# Fitting a minibinder to a hydroxylase

An arginine sits in a loop of the target, a hydroxylase, offering both a charged tip and a long stem to pack against. Elsewhere in the site, strands carry nonpolar side chains and several glutamates. The binder is a helical minibinder of 78 residues.

Target sequence: MKIHYLEIVTADVESVCSAYEHSQNAHFSAPDEMLGGARTSVLSDGSMVGVRAPLRETETSVVRPYWLVEDIEKAVSDVQAQGAEIAVPPLEIPSKGKFAIYILGGTEQGFWQL

Starting binder, the first lead: SLNNLIALLYLLMSIGMVSELASKGPDKKLLEEMEVYVNYYGESLENIPASESEVKKEFKEAFKEFKKLYDDYKKEVQ

Predicted structure:
Amino acid sequence: MKIHYLEIVTADVESVCSAYEHSQNAHFSAPDEMLGGARTSVLSDGSMVGVRAPLRETETSVVRPYWLVEDIEKAVSDVQAQGAEIAVPPLEIPSKGKFAIYILGGTEQGFWQL
Amino acid sequence: SLNNLIALLYLLMSIGMVSELASKGPDKKLLEEMEVYVNYYGESLENIPASESEVKKEFKEAFKEFKKLYDDYKKEVQ
Repeated sequence: MKIHYLEIVTADVESVCSAYEHSQNAHFSAPDEMLGGARTSVLSDGSMVGVRAPLRETETSVVRPYWLVEDIEKAVSDVQAQGAEIAVPPLEIPSKGKFAIYILGGTEQGFWQL
Repeated sequence: SLNNLIALLYLLMSIGMVSELASKGPDKKLLEEMEVYVNYYGESLENIPASESEVKKEFKEAFKEFKKLYDDYKKEVQ
């Protein structure tokens, strides 16, 4: 299993990005409108970390992993059969692949297909 | 519930993403993908229980906006 995207939702985007830049020698991009305004850093293995603000006051801070999969439709079907609630079905982000979001054991997780 | 809130948040993200992509001109593949989104979010709205009235109200408003984007874009592509 490999994480492709780690989504960090926080009211303190600039502070969190700065902390990673100093502590991990990371570089975060300008906000990406295709990812909800997330600032992103590409890691050495080609995976990404994204840091974005909440889209609503009711959105709480979260760290959401998106697992890399070869067939996202099958992955979603399989996890749903295991009791996950599908929050977002496979949707395409042009130039970035497909993602999905599910809840399993009370945790928010995702899949990503390149 | 959490799944309905997440769906609402990503519907809102989809509005922004699609508005940006659609402004670049007609694209039949984008229109086909928007239709998938309309069908999914339409079903999601219907499945939100009345007990989640605040989430359902926001979802309905966001879905109406997304549906209007789709309908307008469909005319432009066709």

Every structure here, and every gain, loss or tie, is a computed estimate rather than a measurement.

## The strand around target Ala87

Is the binder's Asn3→Lys variant likely to gain or lose affinity? It is predicted to gain a great deal, and becomes the current lead. On helix 1, lysine keeps asparagine's contacts with target Glu85 and Ala87 but leaves Ile103, while binder Met13 reaches target Arg52. A positive charge may suit Glu85, though no salt bridge appears to explain so large a gain.

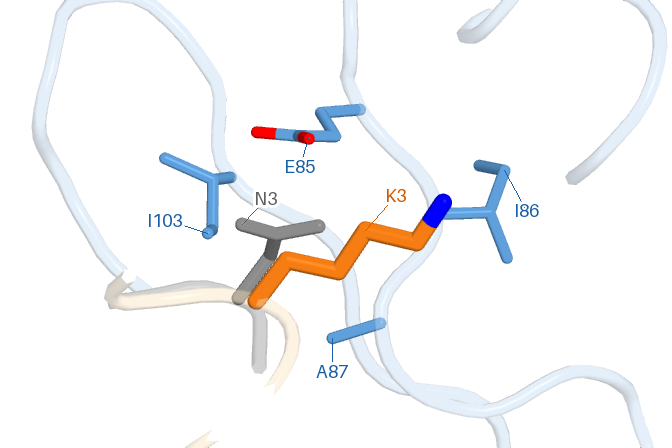
Asn3→Lys, with the old side chain gray, the new one orange, and target Glu85, Ile86, Ala87 and Ile103 blue. Here and below, any dashes link polar atoms that lie close in one sampled model; the text counts only contacts that most of the models share.

Does Tyr40→Leu do anything to binding at all? Yes, it sharply weakens predicted binding. This helix 2 tyrosine hydrogen-bonds to the target's Ala87 backbone and rests on Pro89 and Leu91. The variant cannot be placed reliably on the target, so blaming the lost ring is tentative.

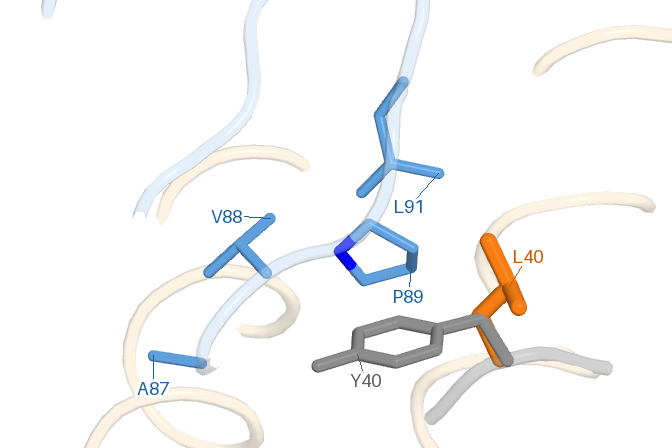
Tyr40→Leu, laid onto the earlier design's pose, beside target Ala87, Pro89 and Leu91.

## The target's loops and nonpolar strands

Does Leu9→Asp reduce the binder's affinity? No, it raises computed affinity and is carried forward. The helix 1 leucine lies against target Arg56 and Glu59. Aspartate forms a salt bridge with Arg56, despite Glu59's like charge nearby, and binder Leu8 and Leu12 add contacts with that loop. A large greasy side chain may fit poorly between these charges.

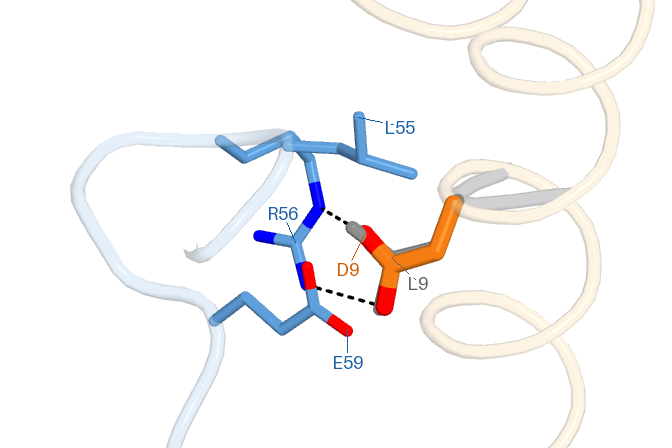
Leu9→Asp beside target Leu55, Arg56 and Glu59.

Is Met17→Gly deleterious to binding? Yes, it is predicted to be. Methionine reaches from helix 1 to target Met34 and Ile93, whereas glycine only grazes Glu33 and Met34. Lost nonpolar packing is the likely cost, and glycine may also loosen the helix.

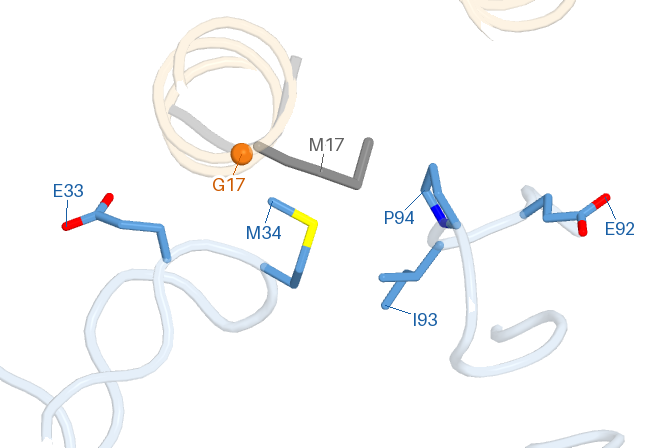
Met17→Gly near target Glu33, Met34 and Ile93.

Is Tyr10→Val likely to raise or lower affinity? It is expected to raise it, and joins the current lead. Tyrosine, on helix 1, hydrogen-bonds to target Glu7, Arg64 and Tyr66 and touches Val88, Phe99 and Ile101. Valine keeps only Val88 and Phe99, but binder Glu20 now meets target Met34, and binder Leu30 and Met34 meet target Pro94. Perhaps the smaller residue lets the helices settle more comfortably, although binder Met13 loses some packing.

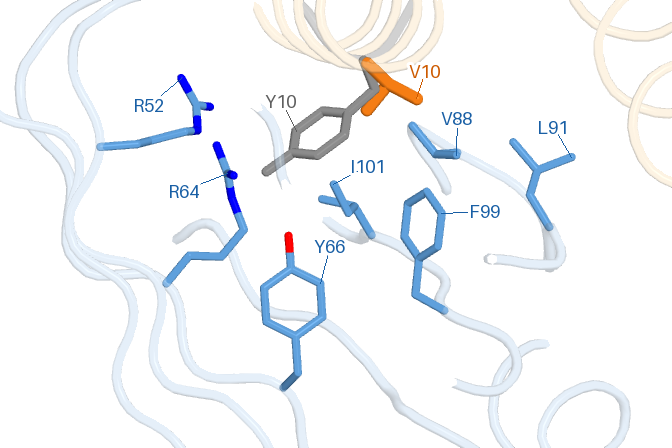
Tyr10→Val among target Arg64, Tyr66, Val88, Phe99 and Ile101.

Does the binder's Met34→Gln affect binding at all? Not really; the prediction is neutral, and like every tie it leaves the current lead unchanged. The helix 2 methionine leans on target Pro94, which glutamine hardly reaches, suggesting that this contact contributes little.

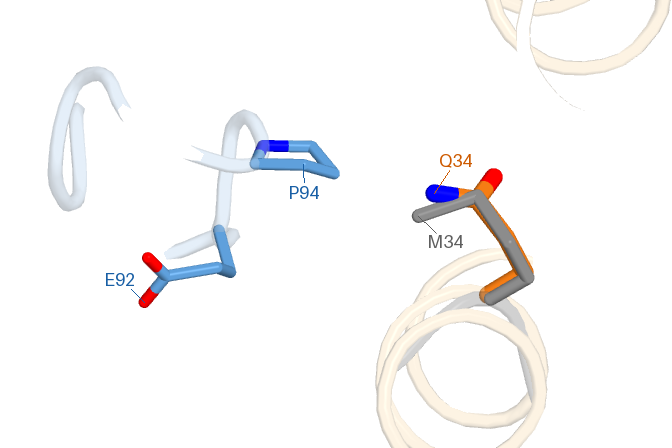
Binder Met34→Gln near target Glu92 and Pro94.

Does Glu20→Val reduce affinity? No, modelled affinity stays about the same. Both side chains lie against target Glu33 and Met34, so this helix 1 position seems not to need its charge.

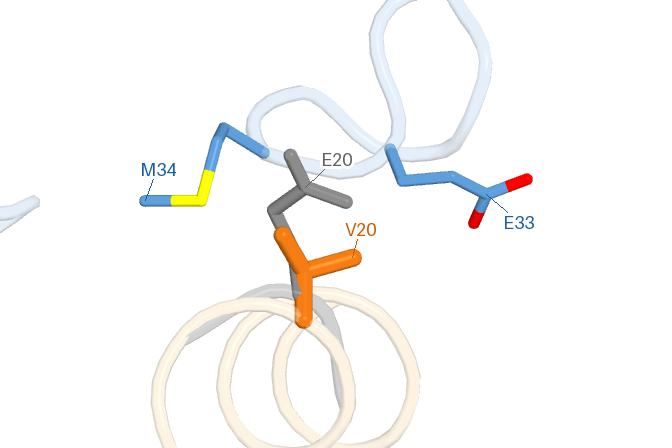
Glu20→Val beside target Glu33 and Met34.

## The loop around target Arg56

Is Leu5→Tyr deleterious to binding? No, it is predicted to be neutral. Either residue reaches from helix 1 to target Arg56, and the ring finds no new partner. Contacts shift around target Met34, Glu92 and Pro94 with no evident net effect.

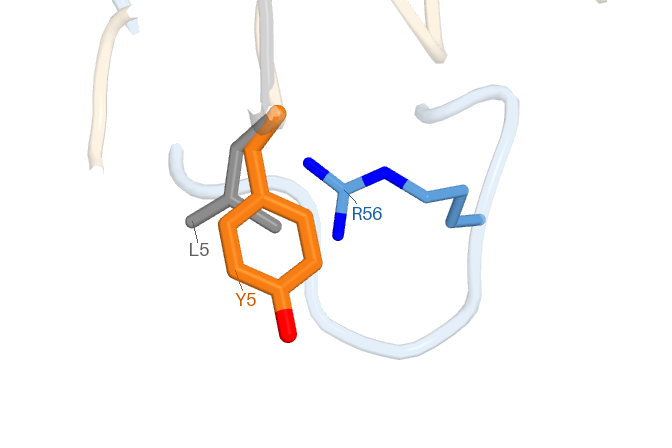
Leu5→Tyr next to target Arg56.

Is the Asp9→Arg variant likely to gain or lose affinity? It is predicted to lose heavily. Arginine trades the salt bridge to target Arg56 for bridges to Glu59 and Glu108, but comes close to the positive Arg64. Binder Leu8, Glu20 and Leu30 also lose contacts. Bulk and repulsion plausibly outweigh the new pairings.

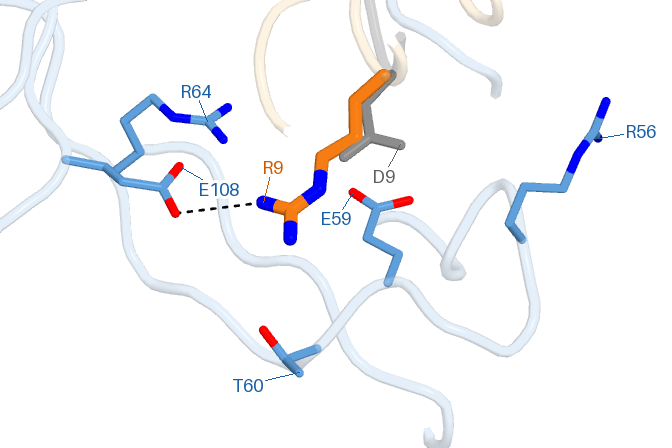
Asp9→Arg among target Arg56, Glu59, Arg64 and Glu108.

Does Glu58→Tyr do anything to binding? Not really, according to the prediction. From helix 3, glutamate only brushes target Arg56. Tyrosine rests against it, but extra packing there apparently earns little.

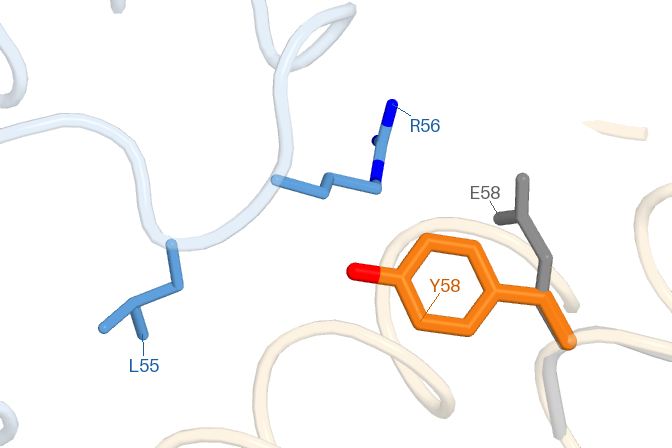
Glu58→Tyr near target Leu55 and Arg56.

Does Asp9→Ala reduce affinity? No, computed affinity holds. Alanine gives up the bridge to target Arg56 and only skims Arg52, Leu55 and Glu59, while binder Glu58 pairs with Arg56 instead. That may compensate, or smallness may matter more than charge here, since aspartate and alanine are both smaller than leucine and arginine.

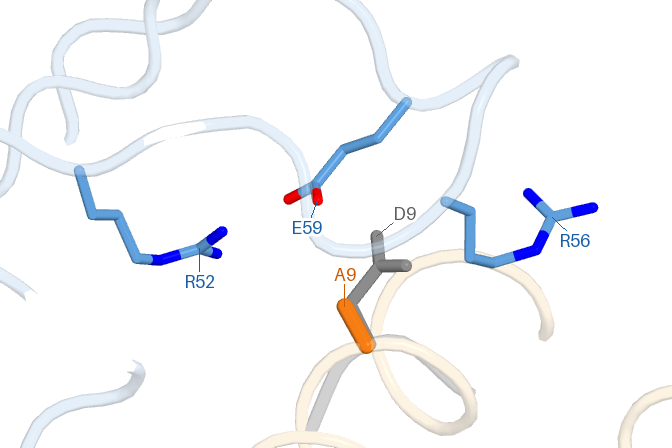
Asp9→Ala beside target Arg52, Arg56 and Glu59.

Is Leu12→Tyr harmful to binding? No, its modelled effect is neutral. Tyrosine covers target Leu55 and Arg56 just as leucine does, suggesting that this helix 1 position has room for a ring but no need of one.

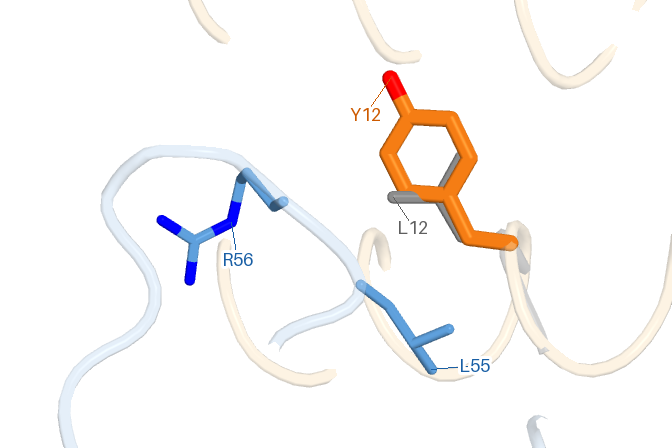
Leu12→Tyr against target Leu55 and Arg56.

## The patch around target Pro89

Is Ala7→Trp likely to raise or lower affinity? It is expected to lower it greatly. The helix 1 alanine scarcely meets target Ala87 and Val88. Tryptophan presses on both, adds Pro89 and Leu91, and hydrogen-bonds to the Ala87 backbone. Yet binder Glu20, Leu30 and Glu33 lose contacts, so the large ring may wedge the binder out of position.

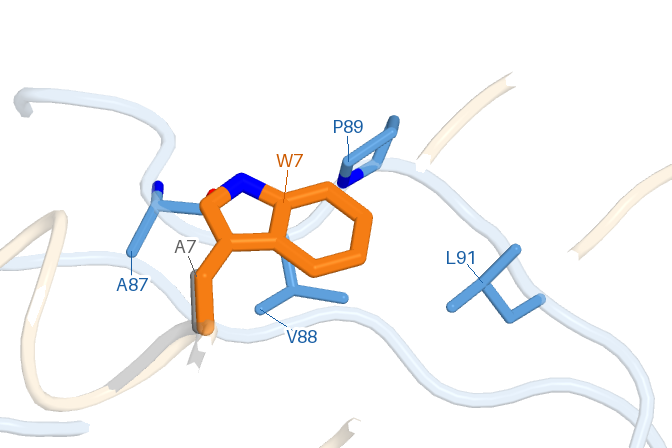
Ala7→Trp beside target Ala87, Val88, Pro89 and Leu91.

Does Tyr40→Phe change binding at all? Yes, it strengthens predicted binding and enters the current lead. The hydrogen bond to the target's Ala87 backbone goes, but the ring stays on Val88 and Pro89, and binder Val36 takes over the contact with target Leu91. The ring, more than the hydroxyl, appears to be what suits this nonpolar patch.

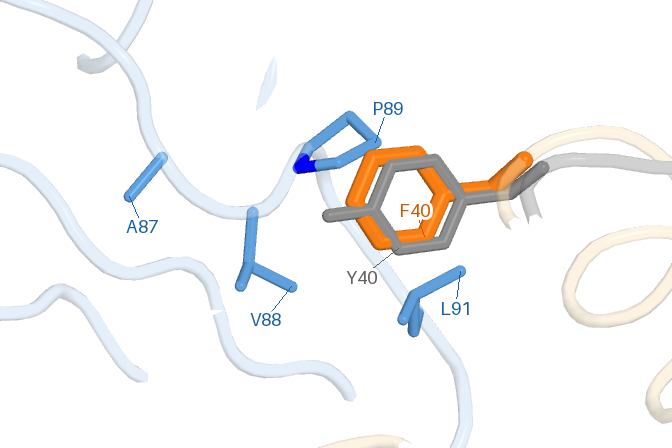
Tyr40→Phe near target Ala87, Val88, Pro89 and Leu91.

Does Phe40→Leu reduce affinity? Yes, modelled affinity falls. Leucine touches target Pro89 and Leu91 but misses Val88, and binder Glu20, Leu30 and Met34 lose their hold on target Met34 or Pro94. Leucine trails both aromatic residues here, consistent with a flat ring fitting well against proline.

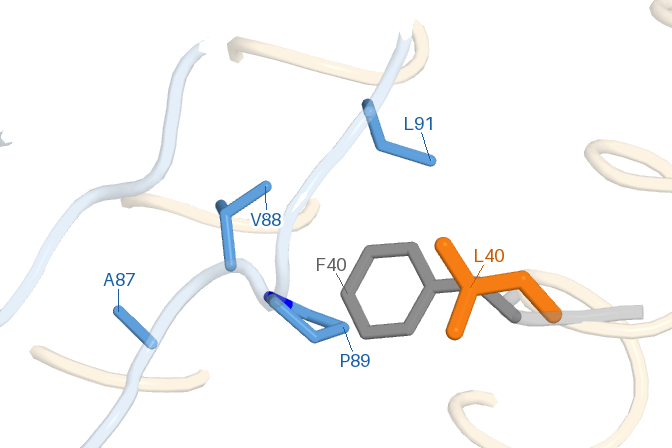
Phe40→Leu beside target Val88, Pro89 and Leu91.

## Along the binder's first helix

Is Leu12→Phe deleterious to binding? No, it is computed to be neutral. Contacts with target Leu55 and Arg56 persist. Binder Glu58 gains a salt bridge to that arginine, while binder Leu5 and Met13 shed some packing. As with tyrosine, a ring seems merely tolerated.

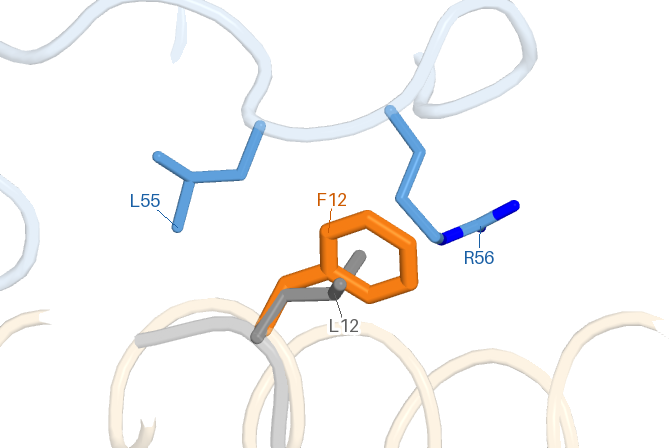
Leu12→Phe against target Leu55 and Arg56.

Is the Met17→Tyr variant likely to gain or lose affinity? A loss is predicted. Tyrosine keeps target Met34 and Ile93 and adds Pro94, but binder Leu30 and Met34 come off that proline, and binder Glu20 sits near the like charge of target Glu33. Flexible methionine may fill a space that glycine leaves empty and tyrosine crowds.

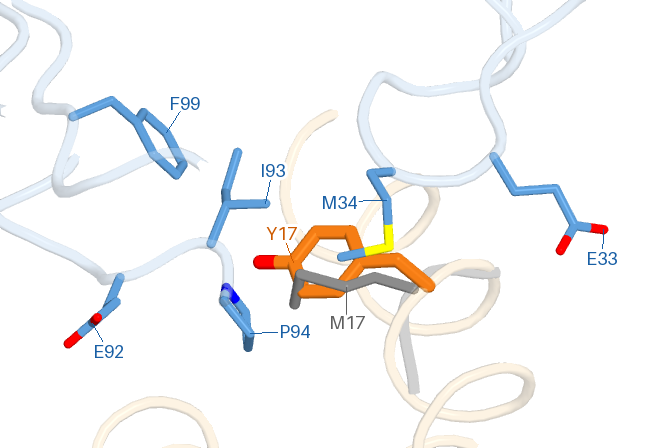
Met17→Tyr among target Glu33, Met34, Ile93 and Pro94.

Does Leu2→Arg do anything to binding? Not really; predicted binding is about the same. Arginine preserves leucine's packing against target Ile103 and Glu108, presumably through its long stem, and its added hydrogen bond to the Gly106 backbone brings no clear benefit.

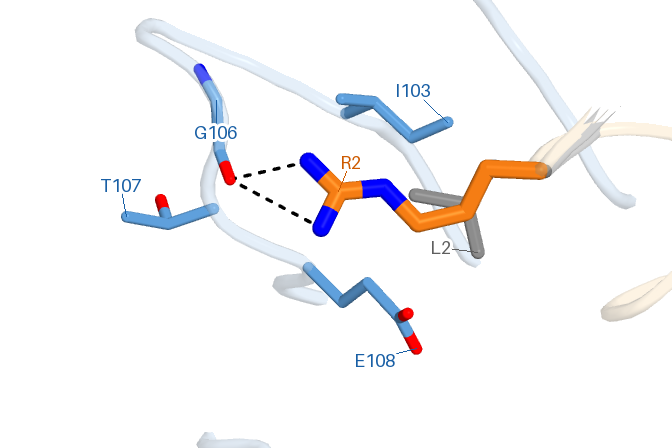
Leu2→Arg near target Ile103, Gly106 and Glu108.

## The whole interface

The best design overall carries Asn3→Lys, Leu9→Asp, Tyr10→Val and Tyr40→Phe. It is predicted to bind far better than the start, with a confidently modelled interface.

Final binder: SLKNLIALDVLLMSIGMVSELASKGPDKKLLEEMEVYVNFYGESLENIPASESEVKKEFKEAFKEFKKLYDDYKKEVQ

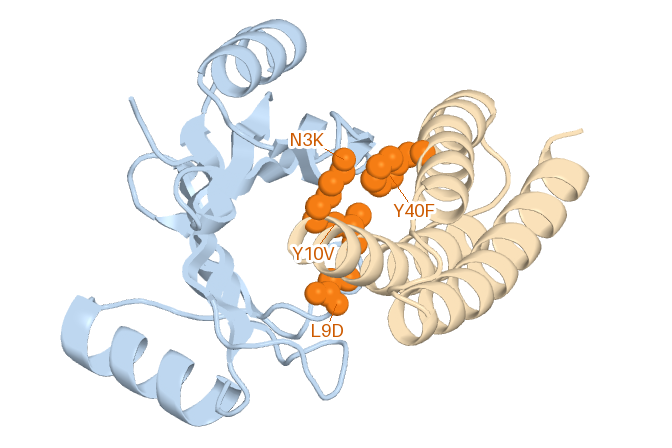
The final complex, with the target pale blue, the binder pale orange, and side chains that differ from the start as orange spheres.

On helix 1, the predictions favor lysine at position 3 near target Glu85, a small residue at 9 beside target Arg56 and Glu59, compact valine at 10 against target Val88 and Phe99, and methionine at 17 between target Met34 and Ile93. On helix 2 they favor an aromatic ring at 40, preferably phenylalanine, on target Pro89. Binder Ile6, Met13 and Tyr37 also line the interface, though no variant tests them. Binder positions 2, 5, 12, 20, 34 and 58 tolerate the mutations tried.

The predictions argue against tryptophan at 7, arginine at 9, glycine or tyrosine at 17, and leucine at 40. Overall, they favor side chains sized to let both helices sit against the target over bulky ones that add local contacts at the expense of packing elsewhere.